# Mutations in a nanobody modelled against DNA polymerase III subunit psi

A protein surface built from helices and loops poses a chemical problem: a binder must bury its nonpolar patches without stranding the charged side chains and backbone groups between them. Here the target is DNA polymerase III subunit psi from Vibrio tapetis, possibly a single domain of it, and the binder is a 117-residue nanobody. All structures and binding outcomes are computed, not measured.

Target sequence: MSQHPYLEEMQIDQWIIHRPDNLVYGKDTRVISLSDDCLLLLVASGIPVGNDVEFFAKVAKSFGVALSQAQFIQASALDNVEVNDSTEWIWLTGMPEAAIQAVKQRWPDKKILSSLPLNQINDNNIERRALWQQIKSYE

Starting nanobody: QVQLVESGGGLVQAGDSLRLSCAASGRTENTYRMGWFRQAPGKERERVASIGQFGLYKDYADSVKGRFTISRDNAKRTLYLQMNTLKPEDTAVYYCAAYDFSGQDYWGQGTQVTVSS

This is the structural model for those sequences.
């Protein structure tokens, strides 16, 4: 039984195949399309649980995004994601600096947040301040 | 439209290394995956390696694991294949390929790699 109602709202259908798979074999090459209502893409090593979901929801609310407007993918799936025009925010957690820069280059008009994994910033005032400064820079 | 041009093929001896390059031009921003394929005479084309748009997931055929390394430089729009410890069985025409998000695939004309014993 789920103890985290946000997990049900954050489920991501990353196994849907939208295109012929004539270049590669295997399930990890599938294209991932975000819903037309997705304003925020969270990229993390795993689905947030417990206090991390609450923290994520509070941060997203601070820049006007409800949980129902967010989707989550694992970092390994980022290679296969197609973002759409509705997606304003991409939040990269625990990503190498080279990947962060590649995302900024690929989507220069999106608002990119980068941070440590959620469980390493929730109780860390220095990391929370750094994240808030990024959010404010897009005002 | 995306255009792909391979280079770096040649004649080498078993045990040698080669580095293939694939220059991409045109509307390359929508290519989410690129790869290398090869075709030996009389055989079907086979996948050698593939890499996603951010290089986070790389895939290799069993026959080349540990010997070949795929990499991608998005700023230069170039795909690479580093081929180490080459064997005669690696002799083939090597093709660069790309997929875009609309389901279109693109192919180069190929570069010959010949490995003599």
């Amino acid at each position: 039984m789920s103890q985290h109602p946000y997990l049900e709202e954050m489920q991501i259908d990353q196994w849907i195949i939208h295109r012929p798979d004539n270049l590669v074999y295997g399930k990890d090459t599938r294209v991932i399309s975000l819903s037309d209502d997705c304003l925020l893409l969270l990229v993390a090593s795993g689905i947030p649980v417990g206090n991390d979901v609450e923290f994520f929801a509070k941060v997203a609310k601070s820049f006007g995004v409800a949980l129902s407007q967010a989707q989550f993918i694992q970092a390994s799936a980022l290679d296969n994601v197609e973002v759409n025009d509705s997606t304003e925010w991409i939040w990269l957690t625990g990503m190498p600096e080279a990947a962060i820069q590649a995302v900024k280059q690929r989507w220069p008009d999106k608002k990119i947040l980068s941070s440590l994994p959620l469980n390493q910033i929730n109780d860390n005032n220095i990391e929370r301040r750094a994240l808030w400064q990024q959010i404010k820079s897009y005002e | 439209q995306v255009q792909l041009v391979e280079s770096g093929g040649g004649l080498v001896q078993a045990g040698d290394s080669l580095r293939l390059s694939c220059a991409a031009s045109g509307r390359t921003e929508n290519t989410y995956r690129m790869g290398w394929f090869r075709q030996a005479p009389g055989k079907e084309r086979e996948r050698v390696a593939s890499i996603g748009q951010f290089g986070l997931y790389k895939d290799y055929a069993d026959s080349v694991k540990g010997r070949f390394t795929i990499s991608r430089d998005n700023a230069k729009r170039t795909l690479y294949l580093q081929m180490n410890t080459l064997k005669p069985e690696d002799t083939a025409v090597y093709y660069c390929a790309a997929y875009d998000f609309s389901g279109q695939d693109y192919w180069g004309q190929g570069t010959q790699v010949t490995v003599s014993s």

Numbering is sequential along each chain and follows no antibody scheme. Mutations are always in the binder, and each variant is compared with the parent, the best design so far.

## Y32M/Y99F

Binder Tyr32, in CDR1, rests against target Val31 and Asn80, while Tyr99, in CDR3, contacts target Leu23. Under Y32M/Y99F, the predicted interaction is essentially unaffected, and the parent stays. Met32 keeps both contacts and adds target Thr29, whereas Phe99 only grazes target Tyr25. Neither hydroxyl seems essential in this pose.

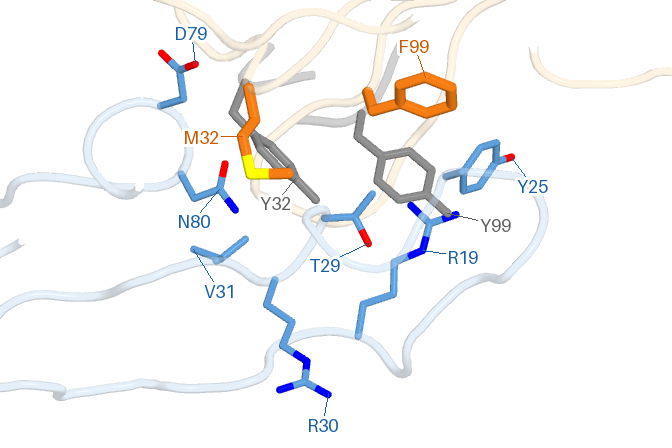
Y32M/Y99F near target Tyr25, Thr29, Val31 and Asn80, with old side chains gray, new ones orange and target residues blue. Dashes in these pictures mark polar contacts in a single prediction; a bond that most other predictions lack is treated as absent in the text.

## N30R

Binder Asn30, in CDR1, makes only glancing contact with target Arg106. With N30R, the binder is predicted to bind more tightly, and this variant becomes the parent. Arg30 forms a salt bridge with target Glu82. The longer, positive side chain probably helps by reaching a carboxylate that asparagine leaves unused.

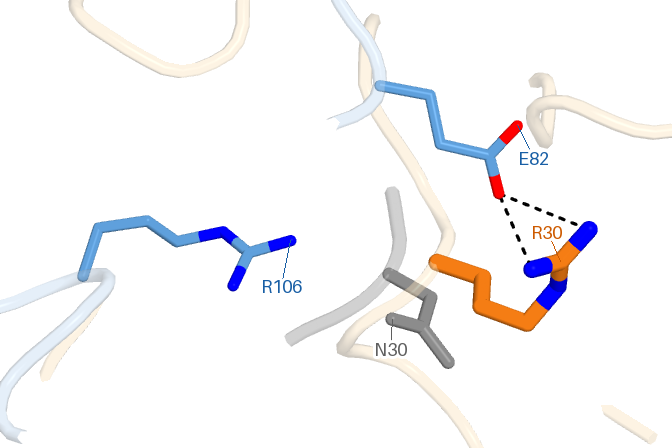
N30R with target Glu82 and Arg106.

## Y32E/S50N/L56P

Binder Tyr32 lies against target Val31 and Asn80. In CDR2, Ser50 has no consistent partner, while Leu56 contacts target Leu78, Asp79 and Met95 and hydrogen-bonds to Asp79 through its backbone. Predicted binding with Y32E/S50N/L56P worsens sharply, and the parent is kept. No reliable pose emerges. Proline lacks a backbone NH and glutamate puts charge beside a valine; either could be responsible.

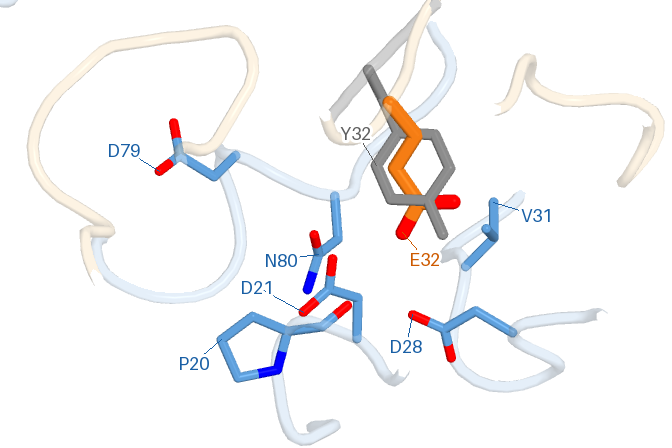
Y32E laid onto the parent's pose, near target Val31, Asp79 and Asn80.

## Y32S/L56F

The same binder Tyr32 and Leu56, beside target Val31 and Met95 respectively, now become serine and phenylalanine. Under Y32S/L56F, the modelled interaction is disfavoured, so neither is retained. Phe56 preserves leucine's contacts and adds target Ala99, but Ser32 has no steady partner. Lost bulk at position 32 is the likelier cause, though it is not tested alone.

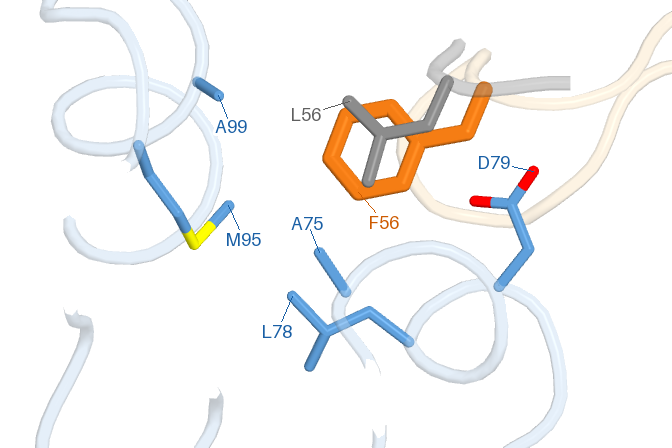
L56F with target Leu78, Asp79, Met95 and Ala99.

## F54Y

Binder Phe54, in CDR2, sits among target Leu78, Asp79, Ala102, Val103, Arg106 and Trp107, with its backbone bonded to Asp79. With F54Y, the binder is expected to bind far less tightly, and the parent stands. The model finds no dependable pose, leaving no contacts to explain why one added hydroxyl costs so much here.

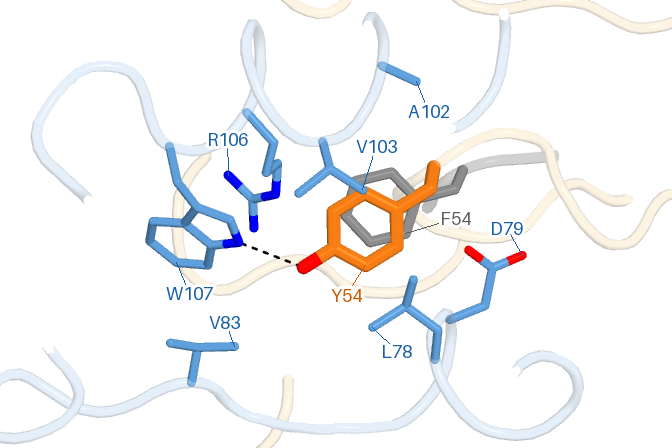
F54Y with target Leu78, Ala102, Val103, Arg106 and Trp107.

## F54Y/Y99A

Binder Phe54 occupies that same pocket. In the current parent, Tyr99 touches target Leu23, Gly26 and Asp28 and hydrogen-bonds to the backbone of the latter two. Computed binding with F54Y/Y99A worsens greatly, and the pair is dropped. The pose is again uncertain. Since F54Y alone does as much, the effect of alanine cannot be judged.

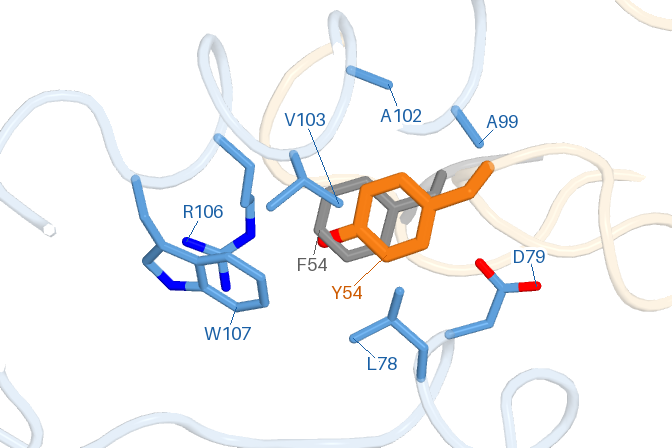
F54Y in the double mutant, with target Leu78, Ala99, Val103 and Trp107.

## Y99R

Binder Tyr99, lying along target Leu23, Gly26 and Asp28, becomes arginine. Under Y99R, the predicted interaction is favoured, making this the new parent. The pose shifts: Arg99 hydrogen-bonds to the backbone of target Asp21 and leans on target Tyr25. Binder Arg33 gains contact with target Tyr25 and Thr29, and binder Tyr32 bonds to the Thr29 backbone. A flexible, positive hydrogen-bond donor may suit this aspartate-bearing loop, although the gain could come from the wider rearrangement.

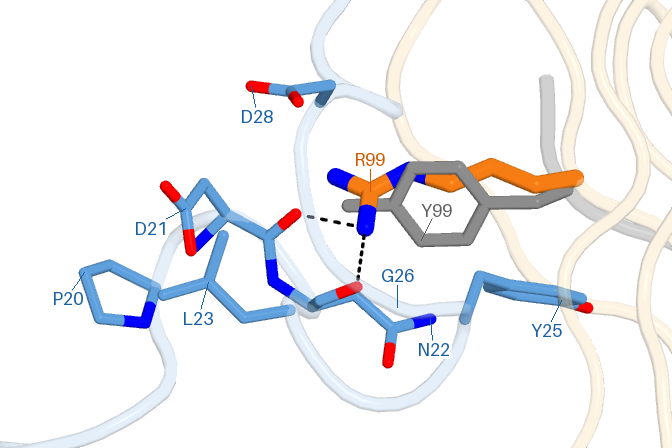
Y99R with target Asp21, Leu23, Tyr25, Gly26 and Asp28.

## R30G/D105K

Binder Arg30 pairs with target Glu82, and Asp105, in CDR3, brushes target Tyr25. With R30G/D105K, the binder is predicted to bind much less tightly, so the parent remains. Neither new residue holds a contact, and binder Phe37, Ser50 and Tyr57 lose interactions with target Val24, Tyr25 and Lys27. Removing the salt bridge plausibly contributes, but so may the charge reversal.

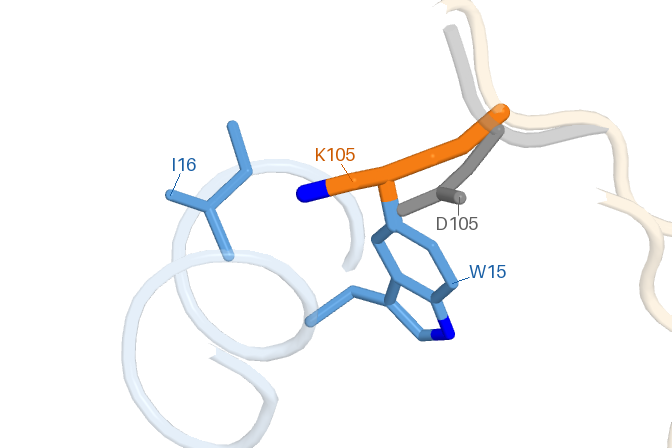
D105K, with the parent laid onto the new pose, and target Trp15 and Ile16.

## A98V/R99E

In CDR3, binder Ala98 makes a backbone hydrogen bond to target Tyr25, while Arg99 engages target Asp21 and Tyr25. Modelled binding with A98V/R99E worsens markedly, and both are discarded. Val98 keeps its bond and Glu99 even forms a salt bridge with target Arg19, but binder Tyr32 and Tyr57 lose their bonds to the backbone of target Thr29 and Lys27. A new ion pair apparently does not offset the disturbance, whichever mutation causes it.

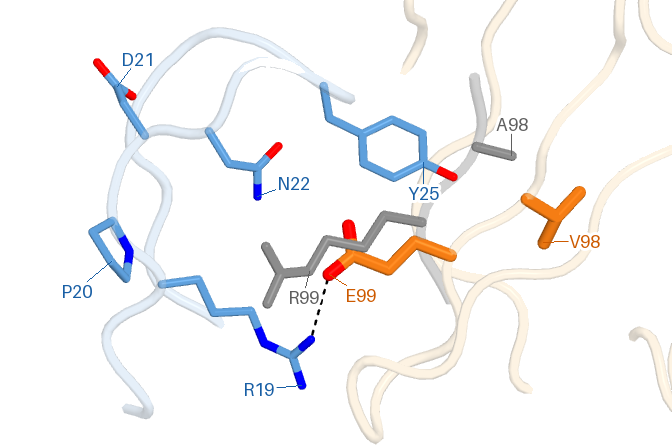
A98V/R99E with target Arg19, Asp21 and Tyr25.

## Y32K/G52P/L56F

Binder Tyr32 contacts target Thr29, Val31 and Asn80. In CDR2, Gly52 and Leu56 both bond to target Asp79 through their backbones, and Leu56 also touches target Leu78 and Met95. Under Y32K/G52P/L56F, the computed interaction is strongly disfavoured, and the parent is unchanged. No credible pose is found. Proline may distort the loop that grips Asp79, though the mutations cannot be separated.

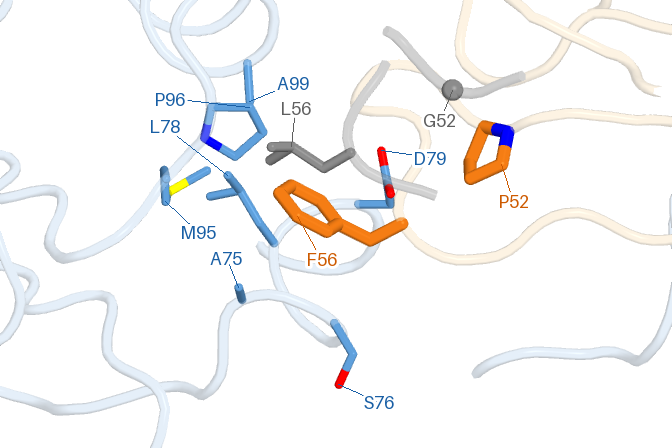
G52P and L56F with target Leu78, Asp79, Met95 and Ala99.

## G35Q/G55A

Binder Gly35, in CDR1, grazes target Tyr25, and Gly55, in CDR2, makes a backbone bond to target Asp79. With G35Q/G55A, the binder is expected to bind less tightly, so both glycines stay. The pose shifts, Gln35 finds no lasting partner and Ala55 only skims Asp79. Binder Arg33 and Phe37 both let go of Tyr25, suggesting that added bulk unsettles the fit against that loop.

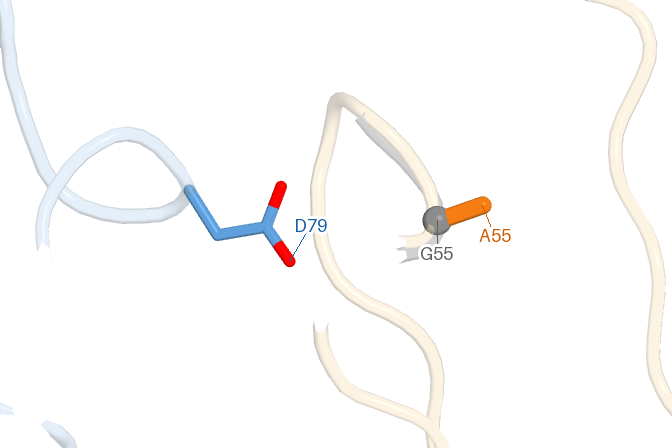
G55A, with the parent laid onto the new pose, and target Asp79.

## F54Y with Arg99 present

Binder Phe54 still sits between target Leu78, Val103 and Trp107, but the parent now carries Arg99. Predicted binding with F54Y holds roughly level, and the parent is retained. Tyr54 keeps most of the packing and hydrogen-bonds to Trp107, while binder Gln53 and Gly55 lose bonds to target Leu78 and Asp79. These changes may cancel. The contrast with the earlier F54Y variant suggests that tolerance depends on the rest of the interface.

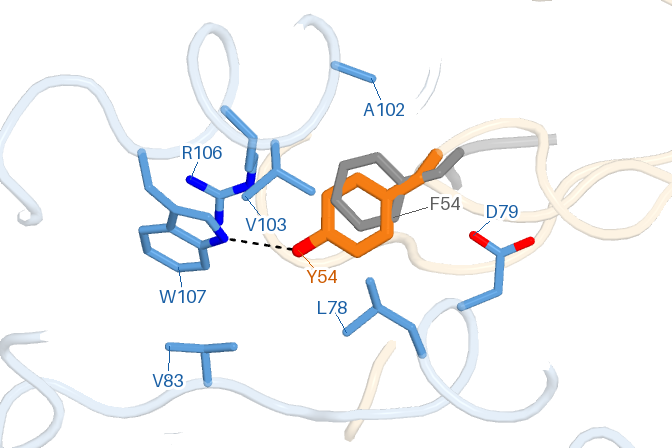
F54Y with target Leu78, Asp79, Val103 and Trp107.

## M34Y/Y57Q

Binder Met34, in CDR1, lightly touches target Tyr25. Tyr57, in CDR2, lies along target Lys27, Asp28 and Thr29, with its backbone bonded to target Asp79. Under M34Y/Y57Q, the modelled interaction is favoured, and both mutations carry forward. Tyr34 remains marginal, while Gln57 keeps the Asp79 bond and turns to target Ser76, bonding to its backbone. Binder Arg33 also gains contact with Lys27. A smaller polar residue may suit position 57, but neither mutation is isolated.

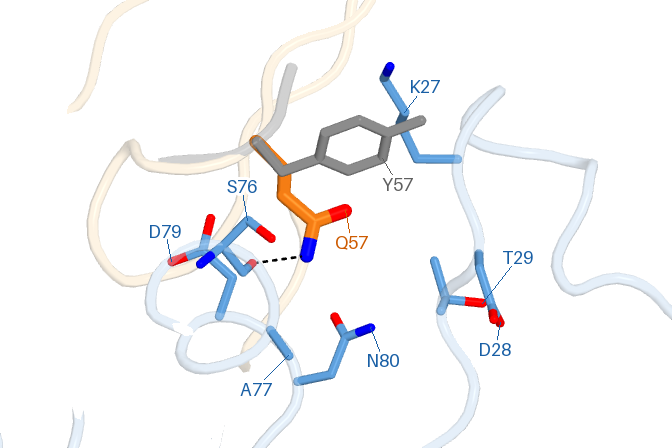
Y57Q with target Lys27, Asp28, Thr29, Ser76 and Asp79.

## F54Y/Q57T/S102G

Binder Phe54 fills the pocket beside target Trp107, Gln57 engages target Ser76 and Asp79, and Ser102, in CDR3, has no regular partner. With F54Y/Q57T/S102G, the binder is predicted to bind more tightly, and this variant becomes the parent. Tyr54 hydrogen-bonds to Trp107, Thr57 bonds to Asp79 through both backbone and side chain, and Gly102 makes no steady contact. The threonine hydroxyl is a plausible contributor, though credit belongs to the set.

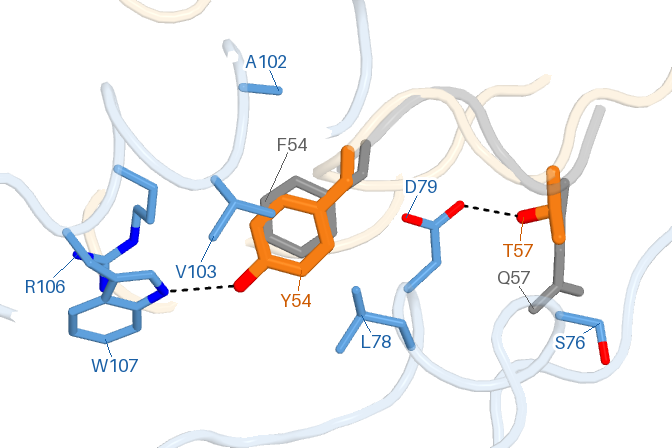
F54Y and Q57T with target Ser76, Asp79, Val103 and Trp107.

## R33M/G52A

Binder Arg33, in CDR1, lies across target Tyr25, Lys27 and Thr29, while Gly52 now only grazes target Asp79. Computed binding with R33M/G52A worsens severely, and the parent is kept. No pose can be trusted. Methionine may be a poor substitute along this polar loop, or alanine may crowd the CDR2 turn.

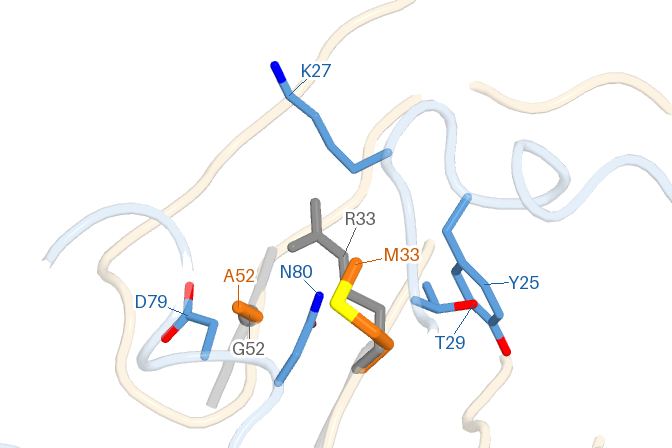
R33M/G52A laid onto the parent's pose, with target Tyr25, Lys27, Thr29 and Asp79.

## The resulting design

The best design carries N30R/M34Y/F54Y/Y57T/Y99R/S102G. It is predicted to bind far better than the starting nanobody, with a confidently modelled interface.

Final sequence: QVQLVESGGGLVQAGDSLRLSCAASGRTERTYRYGWFRQAPGKERERVASIGQYGLTKDYADSVKGRFTISRDNAKRTLYLQMNTLKPEDTAVYYCAARDFGGQDYWGQGTQVTVSS

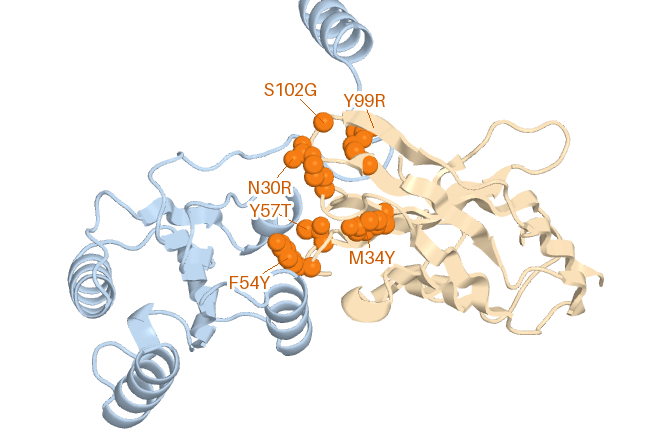
The final complex, with the target pale blue, the binder pale orange and side chains that differ from the start as orange spheres.

## What the predictions favour

At the target's helices, the predictions favour an aromatic ring at binder position 54, set among target Leu78, Ala102, Val103 and Trp107, with hydrophobic Leu56 nearby against target Met95. Phenylalanine serves in every background, whereas tyrosine serves only in some. Target Asp79 is best surrounded by hydrogen bonds from CDR2, including a small polar residue at position 57.

At the target's loops, the clearest gains come from arginine at binder position 30, facing target Glu82, and at 99, beside target Tyr25. Binder Arg33 and Phe37 also rest on Tyr25, and position 32 seems to need a bulky, uncharged side chain against target Val31.

The predictions argue against prolines in CDR2, enlarging glycines 35, 52 and 55, a small or charged residue at 32, and removing the arginines at 30, 33 or 99. These cautions come from combined mutations, so each is tentative on its own.